Target, a GAF domain-containing protein from Thermoactinomycetaceae (possibly one domain of it): MHKAELLDELRSRIGVASDRCTGNIEELYGFVCDSLYEEMPCYQSVSIYQLSKTHFIRQVHAGNETLPANIPFGEGLFSIAAVRGSMVHEYIRQQSQVFVPFYFGHHLIGQLVVVSKLQQMIDEEEVSLFCELASLFETKVNEFGAPHG

Starting nanobody: QVQLVESGGGSVQAGGSLRLSCAASGRTFSFYAMAWFRQAPGKERENVAVIGRFTGRAYYAESVKGRFTISRDNAKNTVYLQMNSLKPEDTAVYYCAAFNTGLRELPPEDEIDYWGQGTQVTVSS

Predicted starting complex, target first:
């Protein structure tokens, strides 16, 4: 299967899972992380971090751990993505690392983080998918209610 | 904090079928991938099947492919192993296991977070 077809299949499956998600966004986060990890062998880890008062906390993770479960605010690429309000993609220690923040209004909800295996690159089509998934998360959080922001 | 209890073990003649069940206690069953391991007398424990926590993807040991089917019912907090075309070589204590990550393959034993007590399966010739 060509990569473009694989990415389209992922979009379709995740879209169906999103439509069936009725109130537990963490199950959607889990489905997304597992789907990306299972279908893309070049990814070492796929995670979603959510905010606490002082840290980004890894809530869902698929694959082998490459980044800490708790990241203080102000550190590293997590803070750069949060401040910019946009995706950050860097190649560090022979791994592509992609950080995609997602929001409810001006309130940061979390970040989707994808880390490649050694000497593997994550390309623009894959990053585009991650950004689309972040937008989907923003939409679903809005659908679940105003109290969650 | 997950407790796992297997059931459905027993004796059956070769060619027969058994269905194992594993009831999980705990509020977050859907966040665990579930696996079946077995240990035959005098052998090391081996993974025979695993099912993903969210996607439902399953993987099997080569020795059981086409004969065993793993499935899960999150509403009942239960994982199943349907074992068909049983052989004397399938005789073992079968263990339910749970772990909290995505998967691309059968997990090694050291990735398992929780184990059941085991249930005996005996296949006579």
């Amino acid at each position: 299967m060509h990569k473009a077809e694989l990415l389209d299949e992922l979009r379709s499956r995740i879209g169906v899972a999103s439509d069936r998600c009725t109130g537990n966004i963490e199950e959607l986060y889990g489905f997304v992380c597992d789907s990306l990890y299972e279908e893309m062998p070049c990814y070492q880890s796929v995670s979603i971090y959510q905010l606490s008062k002082t840290h980004f906390i890894r809530q869902v993770h698929a694959g082998n751990e490459t980044l800490p479960a708790n990241i203080p605010f102000g550190e590293g690429l997590f803070s750069i993505a949060a401040v910019r309000g946009s995706m950050v993609h860097e190649y560090i220690r022979q791994q592509s690392q992609v950080f995609v923040p997602f929001y409810f209004g001006h309130h940061l909800i979390g970040q989707l983080v994808v880390v490649s295996k050694l000497q593997q690159m994550i390309d623009e089509e894959e990053v585009s998918l991650f950004c689309e998934l972040a937008s989907l998360f923003e939409t679903k959080v809005n659908e679940f209610g105003a109290p969650h922001g | 904090q997950v407790q796992l209890v297997e059931s459905g073990g027993g004796s059956v003649q070769a060619g027969g079928s058994l269905r194992l069940s594993c009831a999980a206690s705990g509020r977050t069953f859907s966040f665990y991938a579930m696996a079946w391991f077995r240990q035959a007398p005098g052998k090391e424990r081996e993974n025979v099947a695993v099912i993903g926590r969210f996607t439902g993807r399953a993987y099997y040991a080569e020795s059981v492919k086409g004969r065993f089917t793993i499935s899960r019912d999150n509403a009942k907090n239960t994982v199943y192993l349907q074992m068909n075309s049983l052989k004397p070589e399938d005789t073992a204590v079968y263990y339910c296991a749970a772990f909290n990550t995505g998967l691309r393959e059968l997990p090694p034993e050291d990735e398992i977070d929780y184990w059941g007590q085991g249930t005996q399966v005996t296949v006579s010739s």

The site centred on an acidic, helical stretch of the target, where E26, E27, D34, E38 and E39 lay among G30, F31 and Y37. Loop residues M40, P41, Y43 and G63 and strand residues H61 and A62 lay alongside. The nanobody met this surface with all three of its binding loops, CDR1, CDR2 and CDR3.

All structures and binding outcomes here came from a prediction model, and none was measured. Residues are numbered sequentially along each chain, not by an antibody scheme.

## Trial 1: positions 30 and 55

S30→N/T55→S ranked lower than the starting design. In CDR1, N30 gained a hydrogen bond to target E27. In CDR2, S55 kept threonine's hydrogen bond to target E38 but lost its close fit against target F31, D34 and E38. Serine lacks threonine's methyl group, which may explain the cost, although the two changes were not separated.

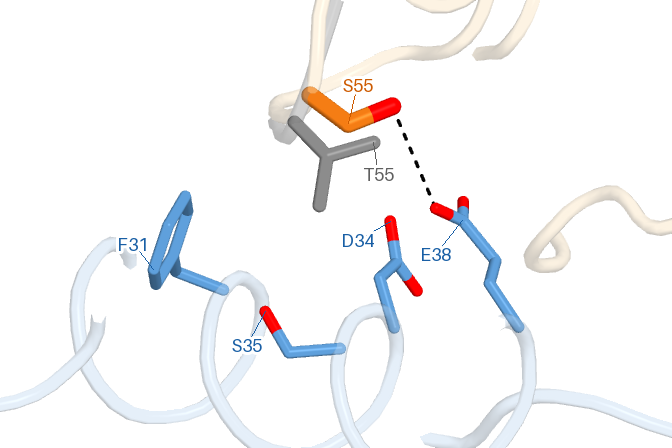
T55→S near target F31, D34, S35 and E38, with the old side chain gray, the new one orange and target residues blue. Dashes in these pictures mark polar contacts in a single prediction; the text goes by what most predictions agree on, which may be fewer bonds.

## Trial 2: position 55

With T55→R, predicted binding was much weaker. Arginine formed salt bridges with target E9 and E39, but it also approached the positive target R13, and the nanobody bound in a different orientation. The long side chain probably could not fit where threonine had sat.

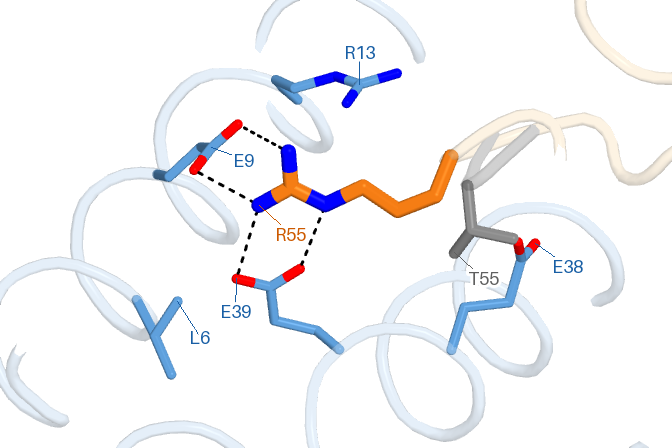
T55→R with target L6, E9, R13, E38 and E39, the old binder laid onto the new pose.

## Trial 3: positions 31 and 101

F31→Y/T101→N ranked higher than the start and became the best design so far. In CDR1, the binder's F31 had rested against target E26 and E27, whereas tyrosine hydrogen-bonded to target N24. In CDR3, N101 preserved threonine's hydrogen bond to the backbone of target G63 and nestled closer to that residue. Either change, or both, could have supplied the gain.

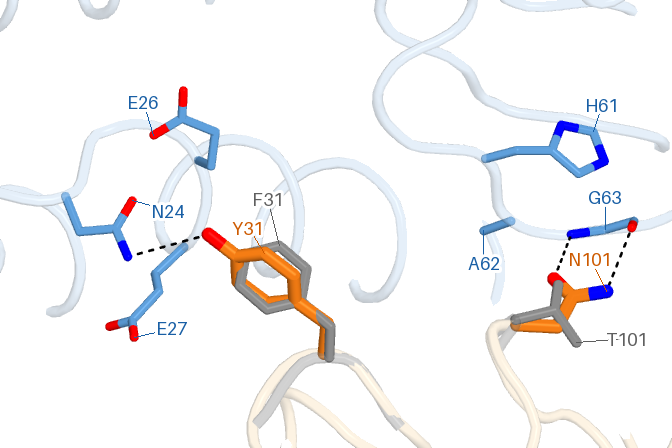
F31→Y/T101→N with target N24, E26, E27, H61, A62 and G63.

## Trial 4: position 102

G102→A strengthened predicted binding and was carried forward. This CDR3 glycine had only grazed target D34, Y37, E38 and A62, while alanine sat snugly against them. Its methyl group probably filled a small hollow, and may also have stiffened the loop. The gain came even though binder Y31 lost its hydrogen bond to target N24.

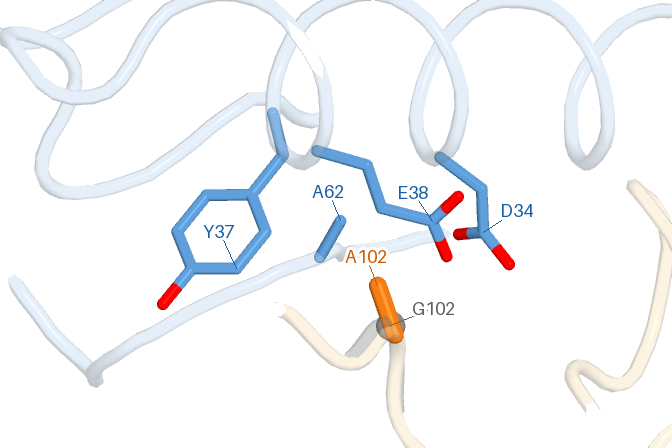
G102→A among target D34, Y37, E38 and A62.

## Trial 5: position 55

T55→A ranked far lower than the best design so far. Threonine had lain against target F31 and D34 and hydrogen-bonded to E38, but alanine made no lasting contact. New contacts from binder Y31 and F54 did not compensate, suggesting that threonine's combination of hydroxyl and branched shape mattered more.

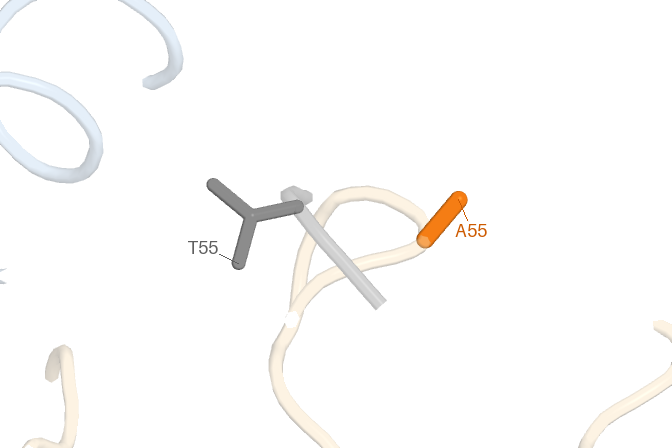
T55→A, the old binder laid onto the new pose, with no target residue near enough to draw.

## Trial 6: position 57

R57→E was expected to hurt binding badly. The CDR2 arginine had formed a salt bridge with target E39, and the glutamate variant could not be placed reliably on the target. Repulsion is the likely reason, since the change would put a negative charge beside target E38 and E39.

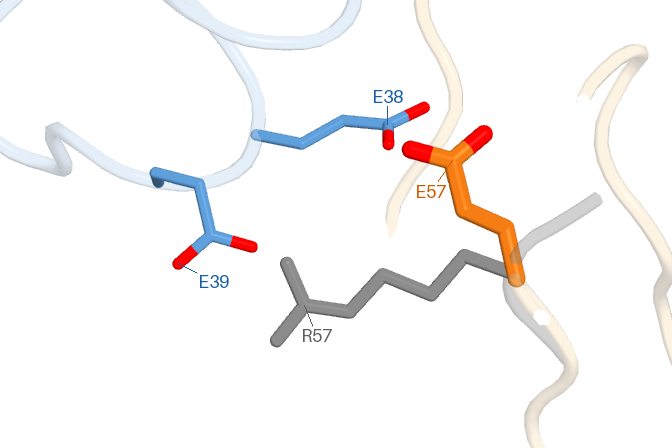
R57→E with target E38 and E39, the variant laid onto the earlier design's pose.

## Trial 7: positions 53 and 102

Predicted binding was far weaker after R53→N/A102→L. In CDR2, R53 had lain against target D34, formed a salt bridge with it and hydrogen-bonded to the backbone of target H61. The variant had no dependable binding arrangement. Short, neutral asparagine cannot make that salt bridge, and leucine may have overfilled alanine's space, but their separate effects remained unknown.

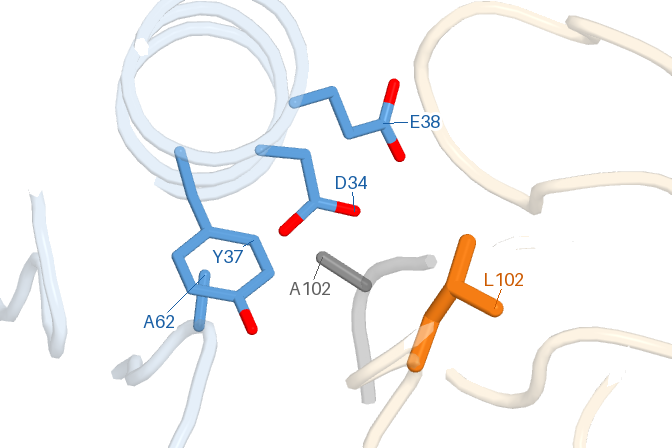
A102→L with target D34, Y37, E38 and A62, the variant laid onto the earlier design's pose.

## Trial 8: position 31

Y31→A left the ranking about level, and tyrosine was retained. By this stage the ring only brushed target N24, E26 and E27, and alanine made no persistent contact. The large side chain therefore seemed to contribute little in this design.

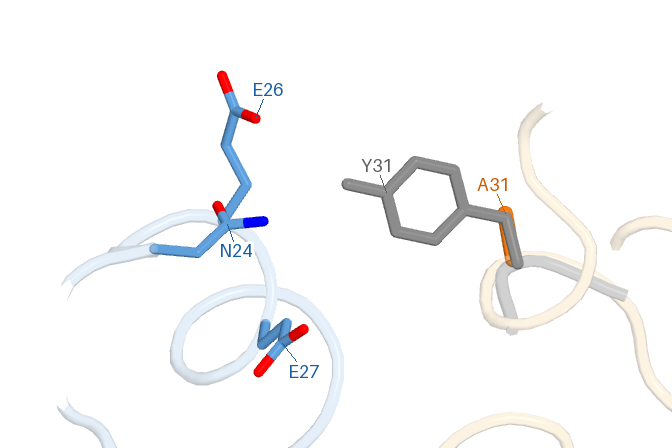
Y31→A near target N24, E26 and E27.

## Trial 9: position 55

T55→M ranked lower. Methionine lay against target R13, F31 and S35, giving up threonine's contact with target D34 and its hydrogen bond to E38. A flexible, nonpolar side chain could find surface to cover here, but that apparently did not replace threonine's compact, polar fit.

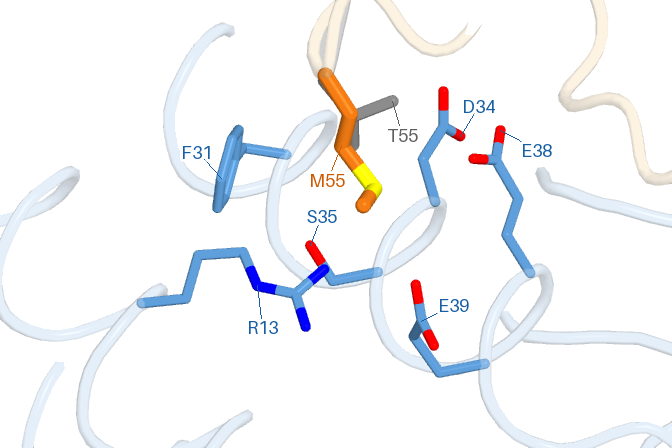
T55→M with target R13, F31, D34, S35, E38 and E39.

## Trial 10: position 102

A102→Y made predicted binding much weaker. Tyrosine kept alanine's contacts and added hydrogen bonds to target E38 and, backbone to backbone, to G63. Elsewhere, however, binder T55 came away from target F31, and binder L103 lost its backbone hydrogen bond to target E38. The bulky ring probably made room for itself at its neighbours' expense.

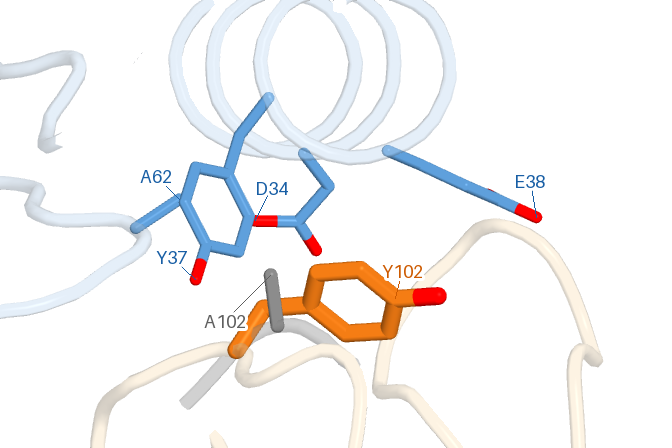
A102→Y among target D34, Y37, E38 and A62.

## Trial 11: position 58

A58→I was expected to help, and it joined the best design so far. Neither side chain at this CDR2 position made steady contact with the target, so direct contacts did not explain the gain. The adjacent binder R57 now leaned against target E38, which may reflect an indirect effect on the shape of the loop.

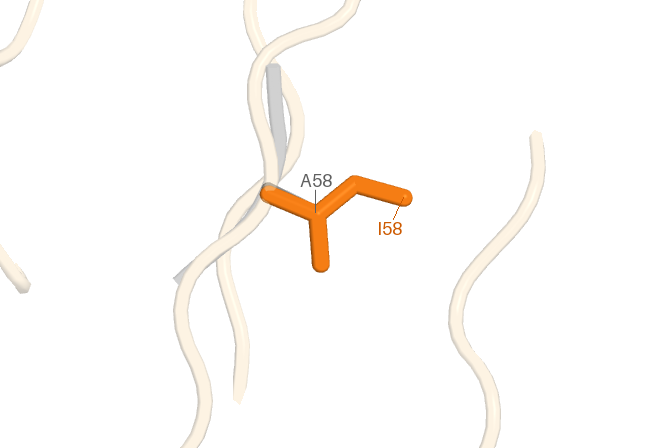
A58→I, with no target residue near enough to draw.

## Trial 12: position 104

With R104→I, the design ranked lower. The CDR3 arginine had hydrogen-bonded to the backbone of target Y37, M40 and Y43 and rested against Y37 and P41. Isoleucine touched target Y37 and E38, but its side chain cannot donate hydrogen bonds. Losing them apparently outweighed any relief from removing a positive charge near target K117.

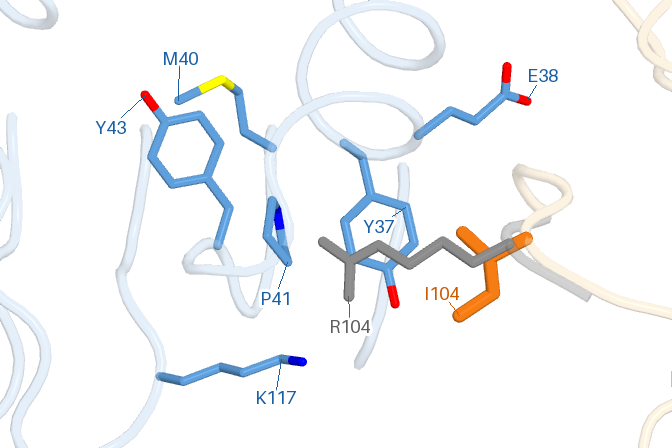
R104→I with target Y37, E38, M40, P41, Y43 and K117.

## Trial 13: positions 53 and 103

R53→Y/L103→I ranked far lower, and its placement on the target was uncertain. Tyrosine could not reproduce arginine's salt bridge to target D34. In CDR3, L103 had bonded to target E38 through its own backbone, whose position the differently branched isoleucine might have disturbed. The loss could not be assigned to either change alone.

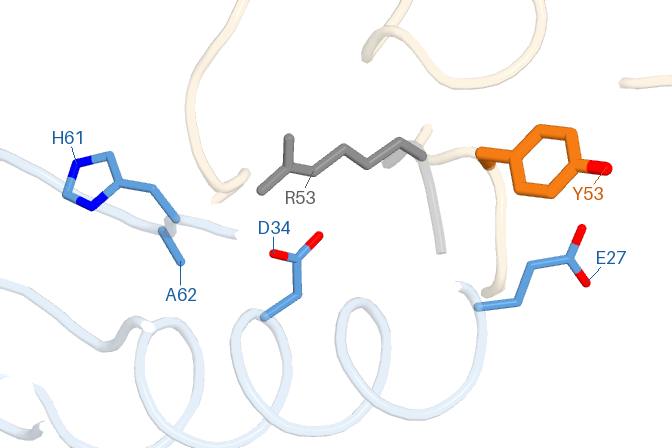
R53→Y with target E27, D34, H61 and A62, the variant laid onto the earlier design's pose.

## Trial 14: position 54

F54→M weakened predicted binding. The CDR2 phenylalanine had covered target G30 and F31. Methionine reached these as well as target E27 and D34, while binder Y31 lost a hydrogen bond to target E26. Glycine leaves a flat patch on a helix, and a rigid ring may have suited it better than a flexible chain.

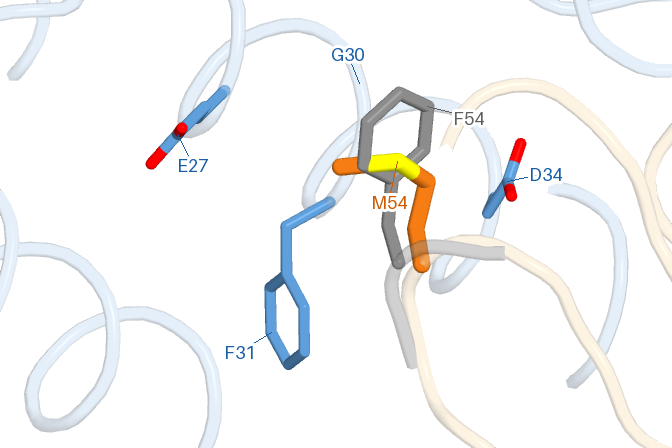
F54→M with target E27, G30, F31 and D34.

## Trial 15: position 57

After R57→K, predicted binding was essentially unchanged, so arginine stayed. Lysine still lay against target E38 and formed the salt bridge with E39. It lacked arginine's salt bridge to E38 and hydrogen bond to that residue's backbone, but also avoided the like charge of target R13. Taken with the glutamate variant, this suggested that positive charge mattered more than the exact side chain.

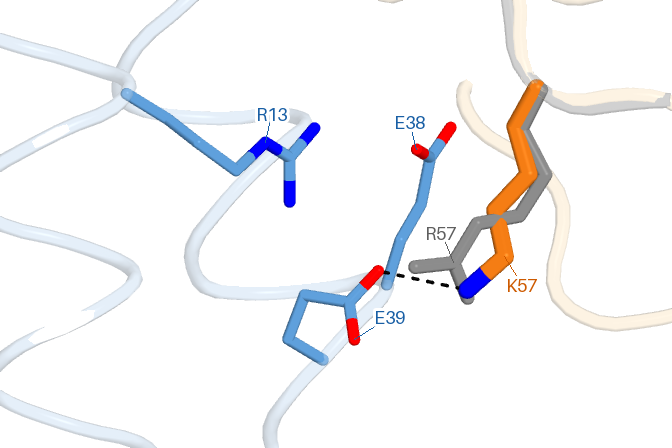
R57→K with target R13, E38 and E39.

## Trial 16: position 104

R104→E was expected to hurt binding. Glutamate hydrogen-bonded to target Y37, but lost arginine's network of bonds to the target backbone and formed no salt bridge with target K117. As with isoleucine, the likely problem was the absence of donors for the backbone carbonyl oxygens.

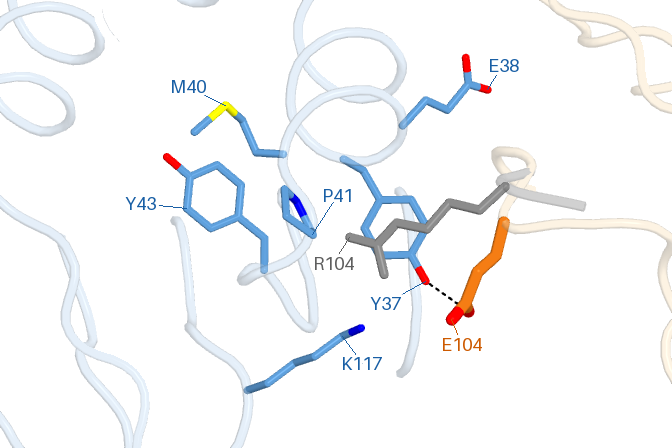
R104→E with target Y37, E38, M40, P41, Y43 and K117.

## Trial 17: position 53

R53→W ranked far lower than the best design so far. Arginine had tied target D34 to the backbone of target H61, and with tryptophan no reliable complex emerged. This single change isolated the importance of position 53, although lost charge and added bulk were both plausible causes.

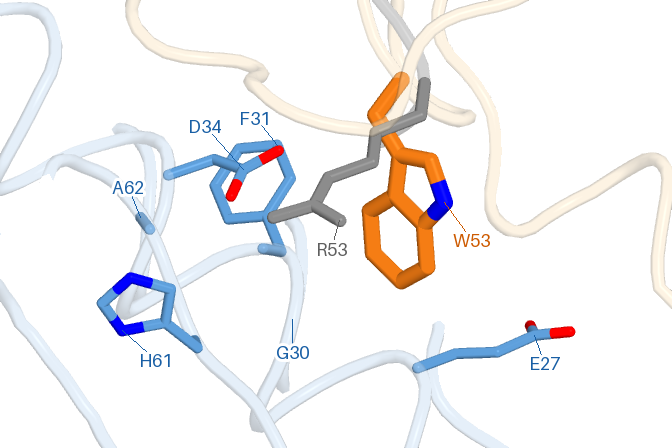
R53→W with target E27, G30, F31, D34, H61 and A62, the variant laid onto the earlier design's pose.

## The resulting design

The overall best design carried F31→Y/A58→I/T101→N/G102→A. It ranked far higher than the start, and its interface was predicted with confidence.

Its sequence: QVQLVESGGGSVQAGGSLRLSCAASGRTFSYYAMAWFRQAPGKERENVAVIGRFTGRIYYAESVKGRFTISRDNAKNTVYLQMNSLKPEDTAVYYCAAFNNALRELPPEDEIDYWGQGTQVTVSS

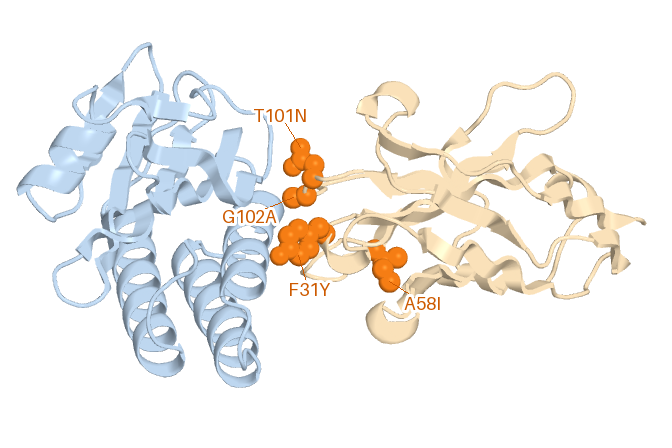
The whole complex, with the target pale blue, the binder pale orange and the side chains of F31→Y/A58→I/T101→N/G102→A as orange spheres.

## What this target wants

In the binder's CDR2, the predictions favored positive charges facing the acidic helix: arginine at 53 for target D34, and arginine or lysine at 57 for target E39. Between them, they favored phenylalanine at 54 over target G30 and F31, and threonine at 55 for a close fit and a hydrogen bond to target E38. Isoleucine at 58 was preferred to alanine, probably indirectly.

In CDR3, they favored a small alanine at 102 and an arginine at 104 to donate hydrogen bonds to the target backbone. Binder N101 and the backbone of L103 bonded to target G63 and E38 respectively, although neither position was changed alone. In CDR1, position 31 tolerated the loss of its ring.

The predictions argued against acidic residues at binder positions 57 and 104, a bulky residue at 102, and replacing R53 or T55. Extra contacts alone were a poor guide, since tyrosine at 102 and methionine at 54 each reached more of the target and still ranked lower.